Interviewer: What surface of the target does the binder cover?

Designer: A patch of helices and neighbouring strands on a MerR-family transcriptional regulator from Thermobaculum terrenum, mixing small hydrophobic residues with positively charged arginines. All structures and changes in binding here are predictions, not measurements.

Interviewer: The target sequence is MEYRNDRSFPKYTISVVSEMTGVPVHTIRQYEQQGLIRPARTTGKTRRYSDEDVEMIMQIADLARKGINYPGIREVLRIRKEHTSNHPDKPNKQSA

The starting minibinder, our first working design, is QVVSEAEIQRLAEKFAEALLSLGGYDLSYYDELFAAADENGEPYEAIEEEADQIYQLVYRFEEEAREKFRRMRRRGFGREDIIAFIAEFLREAA

Backbone model:
């Protein structure tokens, strides 16, 4: 059930991802080296990218195109990740 | 001693030629190696170490050394001076 529609399932080679996103291979490799994405490793020899990775690459590229540097991109991604965690007991300054 | 002075000199000459002829290093060669590996169903191990070193070198050059290079060009420094500059940059890239 979860294999075909699992957004984290590794599917794509780097050249396919480059074609899908319009982001050059060398830029995708740079995102990996900056720790902005971590594609799955099969047997430790091949890398495959999931639908989730493709979405992340497109988000990073969009932020970069707006002139946001890698430290800023990392912070935006951290905030988005923290927002999706369900921490109802977490202290919050919002008075809503 | 892993990287010899001859290898530094060779890479500096290649990098200088790219800068002087095109204004920058063309990374498409290495990108195409990844595409070929994908087409052949091969892992990236044979190509990724060299490719990632070059990608990081270009990234670091753009951040740290591009403005010095521009000043050297405006002052009319010759090919040998540019090569020496890049060789020194490569030695300091530890």

The binder's Asp38, in helix 2, hydrogen-bonds to the target's Thr13 and Ser15. Should alanine in its place go into affinity maturation?

Designer: No, predicted binding falls sharply. No reliable pose emerges, perhaps because alanine's side chain cannot make those bonds.

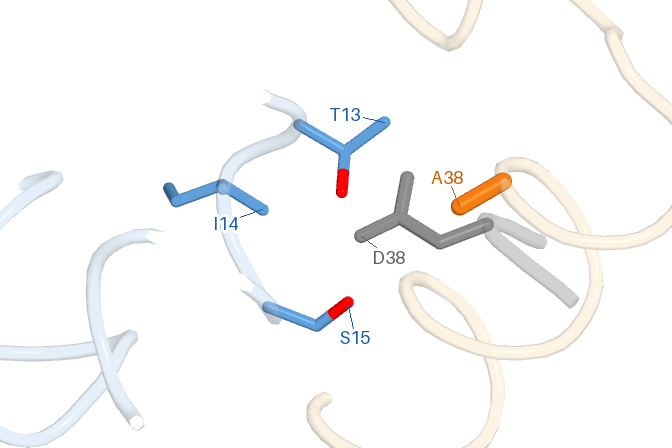
Alanine in place of Asp38, overlaid near target Thr13 and Ser15, with the old side chain gray, the new orange and the target blue. Here and below, any dashes link polar atoms that lie close in one sampled model; some don't hold up in repeat predictions, and the text doesn't count them.

Interviewer: The binder's loop residue Tyr44 lies against the target's Ile14 and Arg47, and hydrogen-bonds to Ile14's backbone. Is glutamate there likely to reinforce the interaction?

Designer: No, it likely undermines it badly, leaving the placement uncertain. Glutamate could pair with arginine, but probably cannot replace the ring's packing.

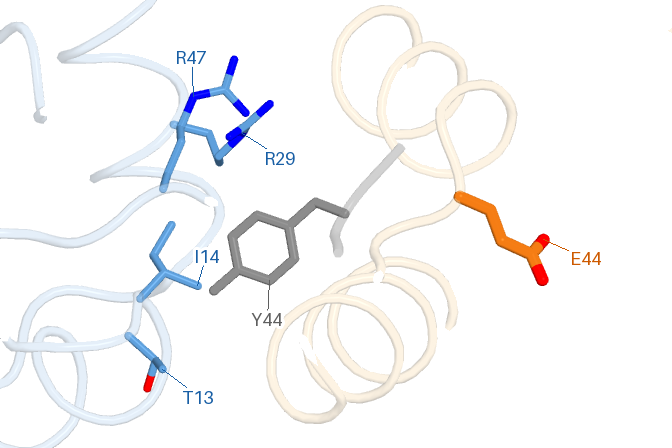
Glutamate in place of Tyr44, overlaid near target Ile14 and Arg47.

Interviewer: Phe34, in binder helix 2, rests on the target's Ile14, Val25 and Arg29. With leucine there and glutamate in place of Asp38, is binding tighter or looser?

Designer: Much looser, by prediction, with no dependable pose. Lost aromatic surface or the longer acid could be responsible.

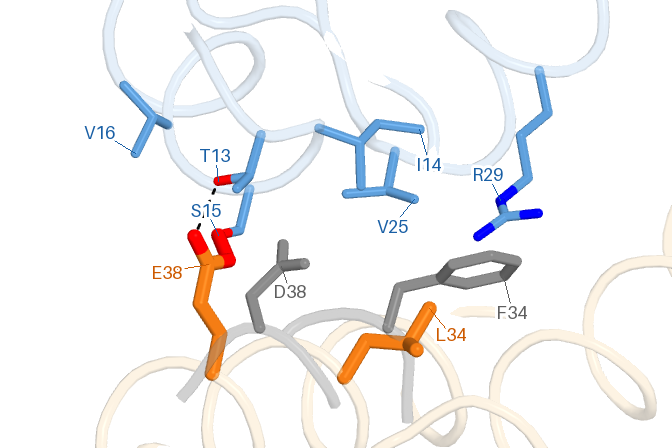
Leucine at 34 and glutamate at 38, near target Ile14, Ser15, Val25 and Arg29.

Interviewer: Asp31, on the same helix, touches the target's Val25 and hydrogen-bonds to His26's side chain and backbone. Should lysine there, with glutamate in place of Asp38, go forward?

Designer: No, expected binding is far weaker and the pose unresolved. Lysine cannot accept those hydrogen bonds, though either mutation may be at fault.

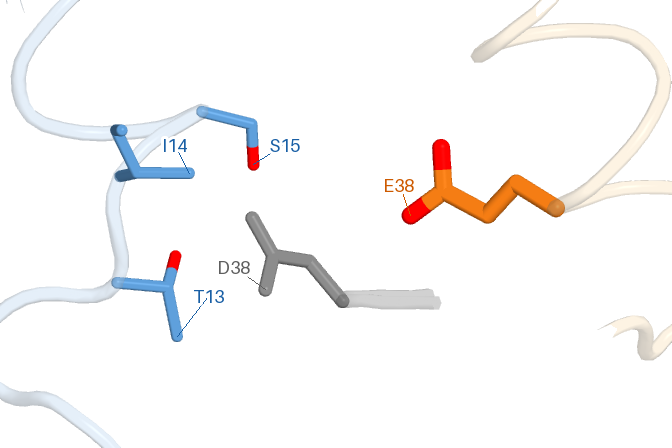
Glutamate in place of Asp38, overlaid near target Thr13 and Ser15.

Interviewer: The binder's Ala35, in helix 2, grazes the target's Ser15, while Glu62, in helix 3, has no lasting contact. Would valine in place of Ala35 and isoleucine in place of Glu62 reinforce the interaction?

Designer: Yes, likely so, and this becomes the working design. Val35 fits against Ser15 and Val25, plausibly filling a gap, while Ile62 stays out of contact. Neither can take sole credit.

The pose also shifts. The binder's Asp38 leaves Thr13 for Thr46 and Arg47, its Phe34 reaches Arg47, and its Ala6 meets the target's Lys66.

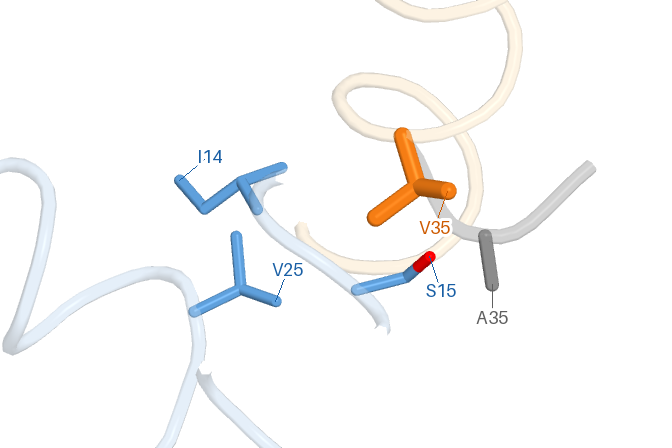
Valine in place of Ala35, near target Ser15 and Val25.

Interviewer: Asp38 now hydrogen-bonds to the target's Thr46 and Arg47, and forms a salt bridge with the latter. With glutamate there and alanine back in place of Val35, is binding tighter or looser?

Designer: Far looser in the prediction, with no settled pose. Giving up valine's packing may contribute, but the two effects cannot be separated.

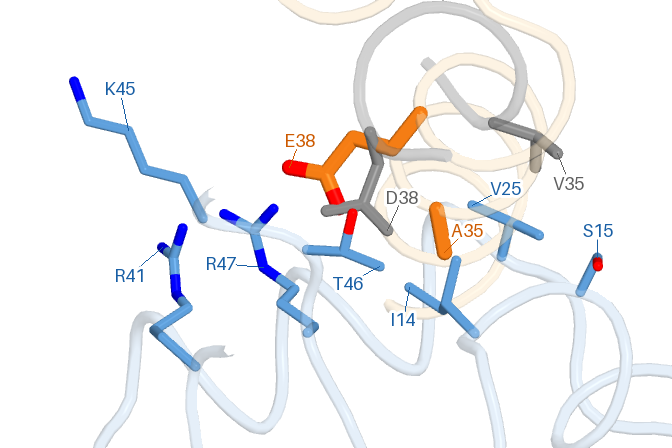
Alanine at 35 and glutamate at 38, overlaid near target Ser15, Val25, Thr46 and Arg47.

Interviewer: Tyr55, in binder helix 3, lies on the target's His26 and Arg29, and its backbone hydrogen-bonds to Gln30. Should phenylalanine there go into affinity maturation?

Designer: No, predicted binding drops steeply and the placement becomes unreliable. Only the hydroxyl is removed, so it seems to matter, although the contacts do not show why.

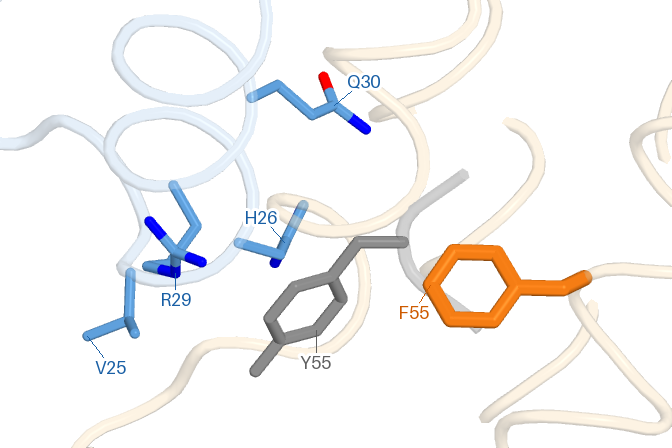
Phenylalanine in place of Tyr55, overlaid near target His26, Arg29 and Gln30.

Interviewer: Would serine in place of Asp31, by the target's His26, and tyrosine in place of Asp38, by its Arg47, reinforce the interaction?

Designer: No, they likely weaken it greatly, and no convincing pose remains. Removing two acids from beside a basic surface is a plausible cause.

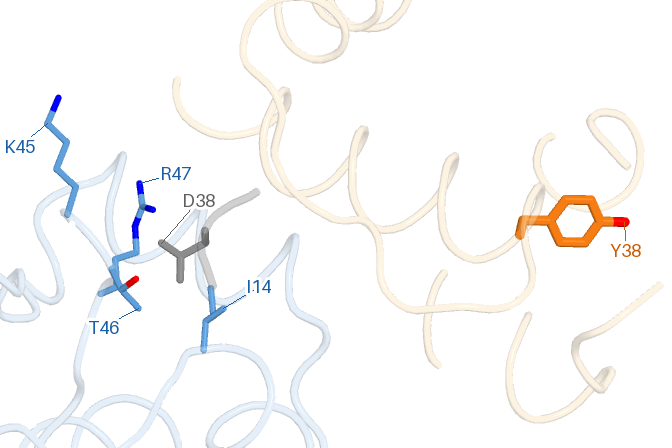
Tyrosine in place of Asp38, overlaid near target Thr46 and Arg47.

Interviewer: Back at Tyr55, over the target's His26 and Arg29, does serine bind more tightly or more loosely?

Designer: Much more loosely, the prediction says, without a trustworthy pose. Neither a ring alone nor a small hydroxyl group suffices, suggesting the site needs the whole tyrosine.

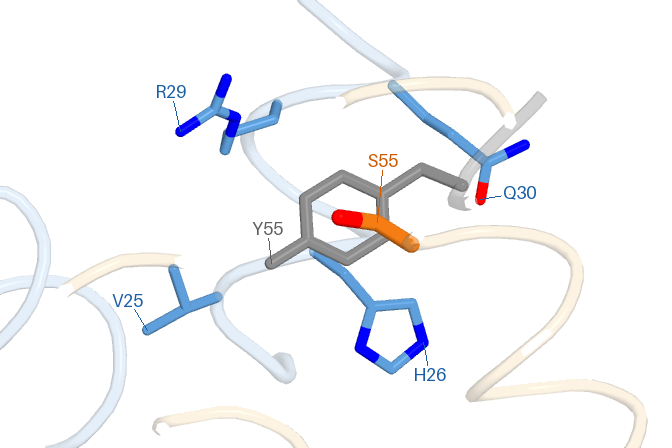
Serine in place of Tyr55, near target His26, Arg29 and Gln30.

Interviewer: Ala6, in binder helix 1, touches the target's Lys66, and Glu48, in helix 3, forms a salt bridge with its Arg47. Should glutamine in place of Ala6 and lysine in place of Glu48 go forward?

Designer: No, computed binding is far worse. Gln6 loses the contact, and Lys48 puts a positive charge beside Arg47. Repulsion is a likely contributor, though neither mutation is tested alone.

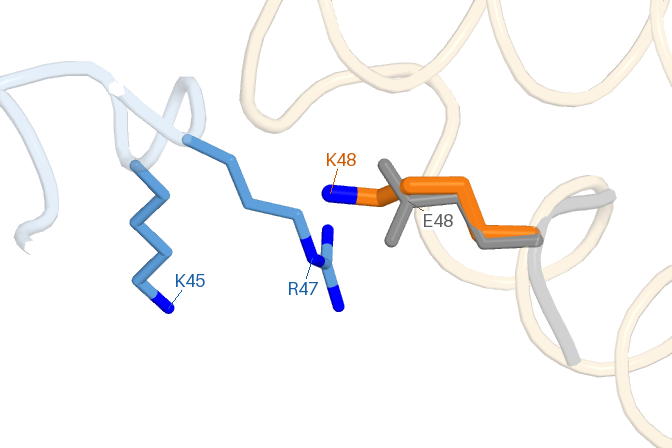
Lysine in place of Glu48, near target Lys45 and Arg47.

Interviewer: The binder's loop residue Pro43 touched the target's Lys45 before the shift, but now has no stable contact. Is glycine there likely to reinforce the interaction?

Designer: Yes, predicted binding improves, and Gly43 joins the working design. It makes no steady contact itself, but the backbone of the binder's Glu39 gains a hydrogen bond to the target's Thr46, while Tyr55 loses its bond to Gln30. A more flexible loop may settle better against the target.

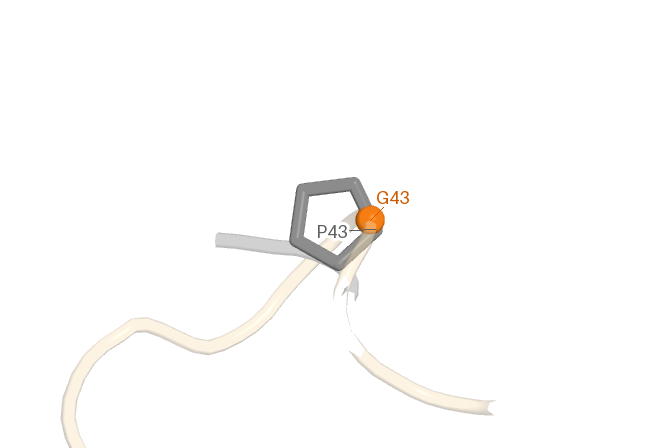
Glycine in place of Pro43, with no target residue close enough to draw.

Interviewer: With leucine in place of Phe34, which covers the target's Ile14, Val25, Arg29 and Arg47, and glutamine in place of Asp38, by Arg47, is binding tighter or looser?

Designer: It is predicted to be far looser, with the pose in doubt. The variant gives up both a ring and a charge, and either could matter.

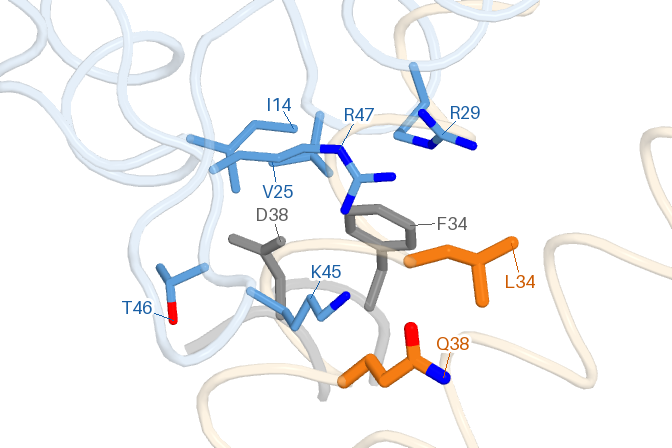
Leucine at 34 and glutamine at 38, overlaid near target Ile14, Val25, Arg29 and Arg47.

Interviewer: Ala65, in binder helix 3, has no regular target contact. Should glycine there go into affinity maturation?

Designer: No, expected binding falls a long way. Gly65 makes no contact either, but the binder's Ala6, Glu42 and Arg66 lose their holds on the target's Lys66, Lys45 and Gly67, respectively. Glycine may loosen the helix.

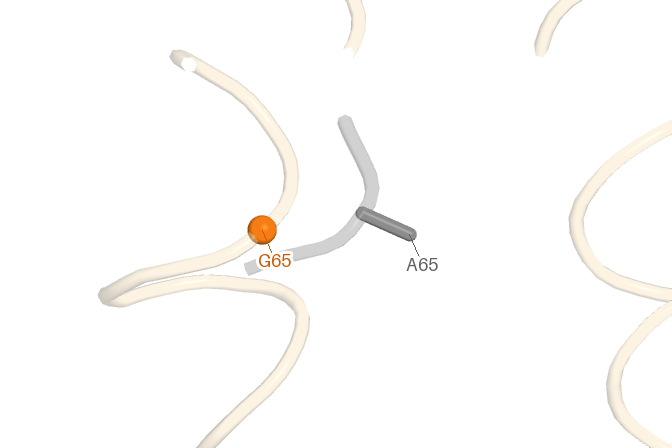
Glycine in place of Ala65, overlaid with no target residue close enough to draw.

Interviewer: The binder's Phe15, in helix 1, and Ala51, in helix 3, also lack steady target contacts. Would leucine at 15 and serine at 51 reinforce the interaction?

Designer: No, they likely undermine it severely, and no clear pose emerges. The contacts offer no explanation, though the binder's own packing may suffer.

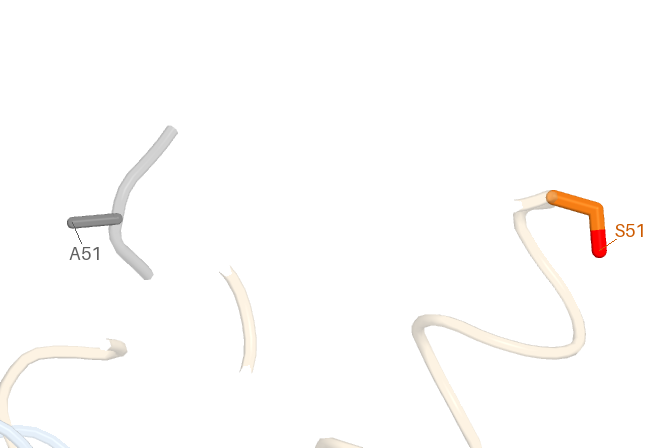
Serine in place of Ala51, overlaid with no target residue close enough to draw.

Interviewer: And with only serine in place of Ala51, is binding tighter or looser?

Designer: Far looser, as modelled. Ser51 gains a hydrogen bond to the target's Arg29, but the binder's Glu39 trades its bond to Thr46 for one to Ser15's backbone, and Glu42 leaves Lys45. The new bond may come at the cost of the overall fit.

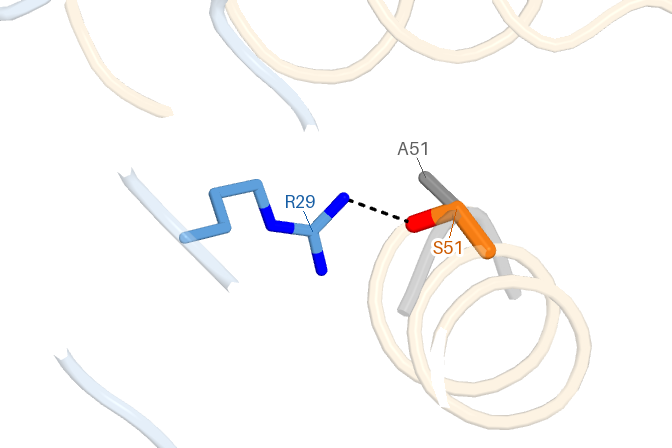
Serine in place of Ala51, near target Arg29.

Interviewer: Should glutamate alone in place of Asp38, against the target's Thr46 and Arg47, go forward?

Designer: No, predicted binding is much weaker. The salt bridge survives, but the backbones of binder residues 38 and 39 lose their bonds to Thr46, Glu42 loses one to the target's Gly44, and Ala6 leaves Lys66. The extra carbon probably disturbs the spacing.

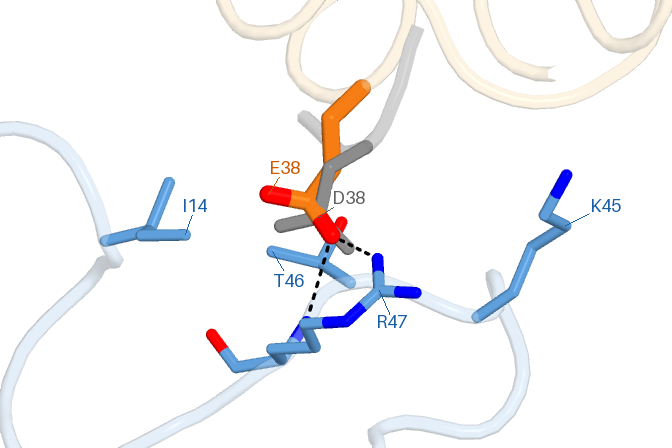
Glutamate in place of Asp38, near target Thr46 and Arg47.

Interviewer: Would that glutamate reinforce the interaction if paired with glutamine in place of Ala36, a helix 2 residue with no steady target contact?

Designer: No, a large loss is predicted. Gln36 finds no partner. Glu38 keeps aspartate's contacts this time, yet Ala6, Glu39 and Glu42 suffer the same losses, again suggesting that length matters as well as charge.

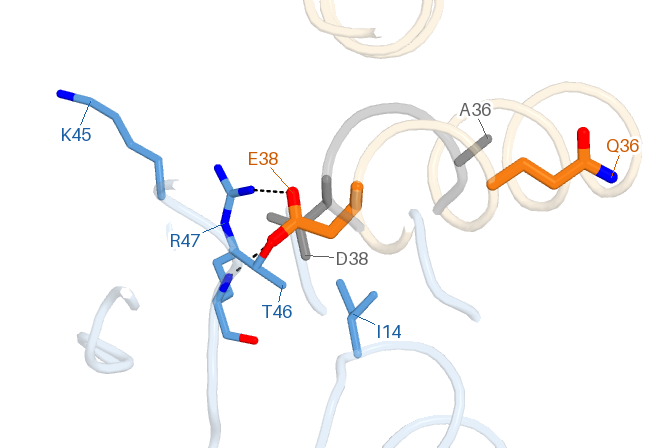
Glutamine at 36 and glutamate at 38, near target Thr46 and Arg47.

Interviewer: Glu7, in binder helix 1, has no consistent target contact. With valine there, is binding tighter or looser?

Designer: Much looser, by prediction. Val7 stays clear of the target. The binder's Gln56 gains hydrogen bonds to Gln30 and Gln33, but the contacts with the target's Lys45, Lys66 and Gly67 go. Valine suits helices poorly, so the effect may be indirect.

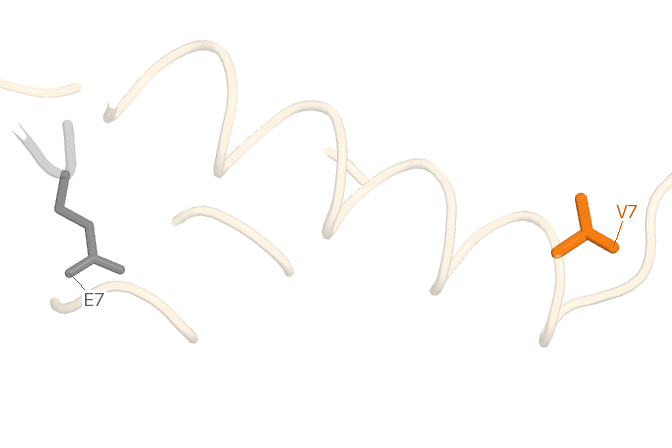
Valine in place of Glu7, overlaid with no target residue close enough to draw.

Interviewer: Which design is best overall?

Designer: The one carrying Val35, Gly43 and Ile62. Its predicted binding is far better than the start's, and its interface is modelled with confidence.

Its sequence is QVVSEAEIQRLAEKFAEALLSLGGYDLSYYDELFVAADENGEGYEAIEEEADQIYQLVYRFIEEAREKFRRMRRRGFGREDIIAFIAEFLREAA

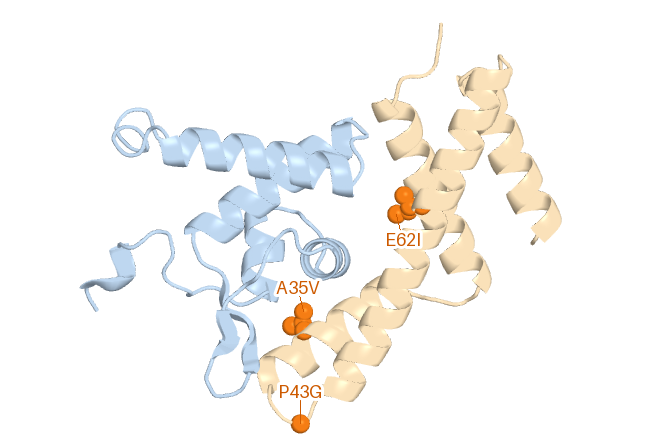
The final complex, with the target pale blue, the binder pale orange and the changed side chains as orange spheres.

Interviewer: What does this target want from a binder?

Designer: The predictions favor a short acid at binder position 38, against the target's Thr46 and Arg47, and a full tyrosine at 55, over His26 and Arg29. The best design also sets Asp31 at His26, Glu48 at Arg47 and Asp52 at Arg29, with Phe34 and Val35 packing around Val25, though none of these is tested alone. Flexible glycine is favored at 43.

They argue against lengthening or neutralizing Asp38, trimming the interface aromatics, or placing positive charge near Arg47. They also favor keeping Glu7, Ala51 and Ala65, which make no steady target contact yet appear to support the fit.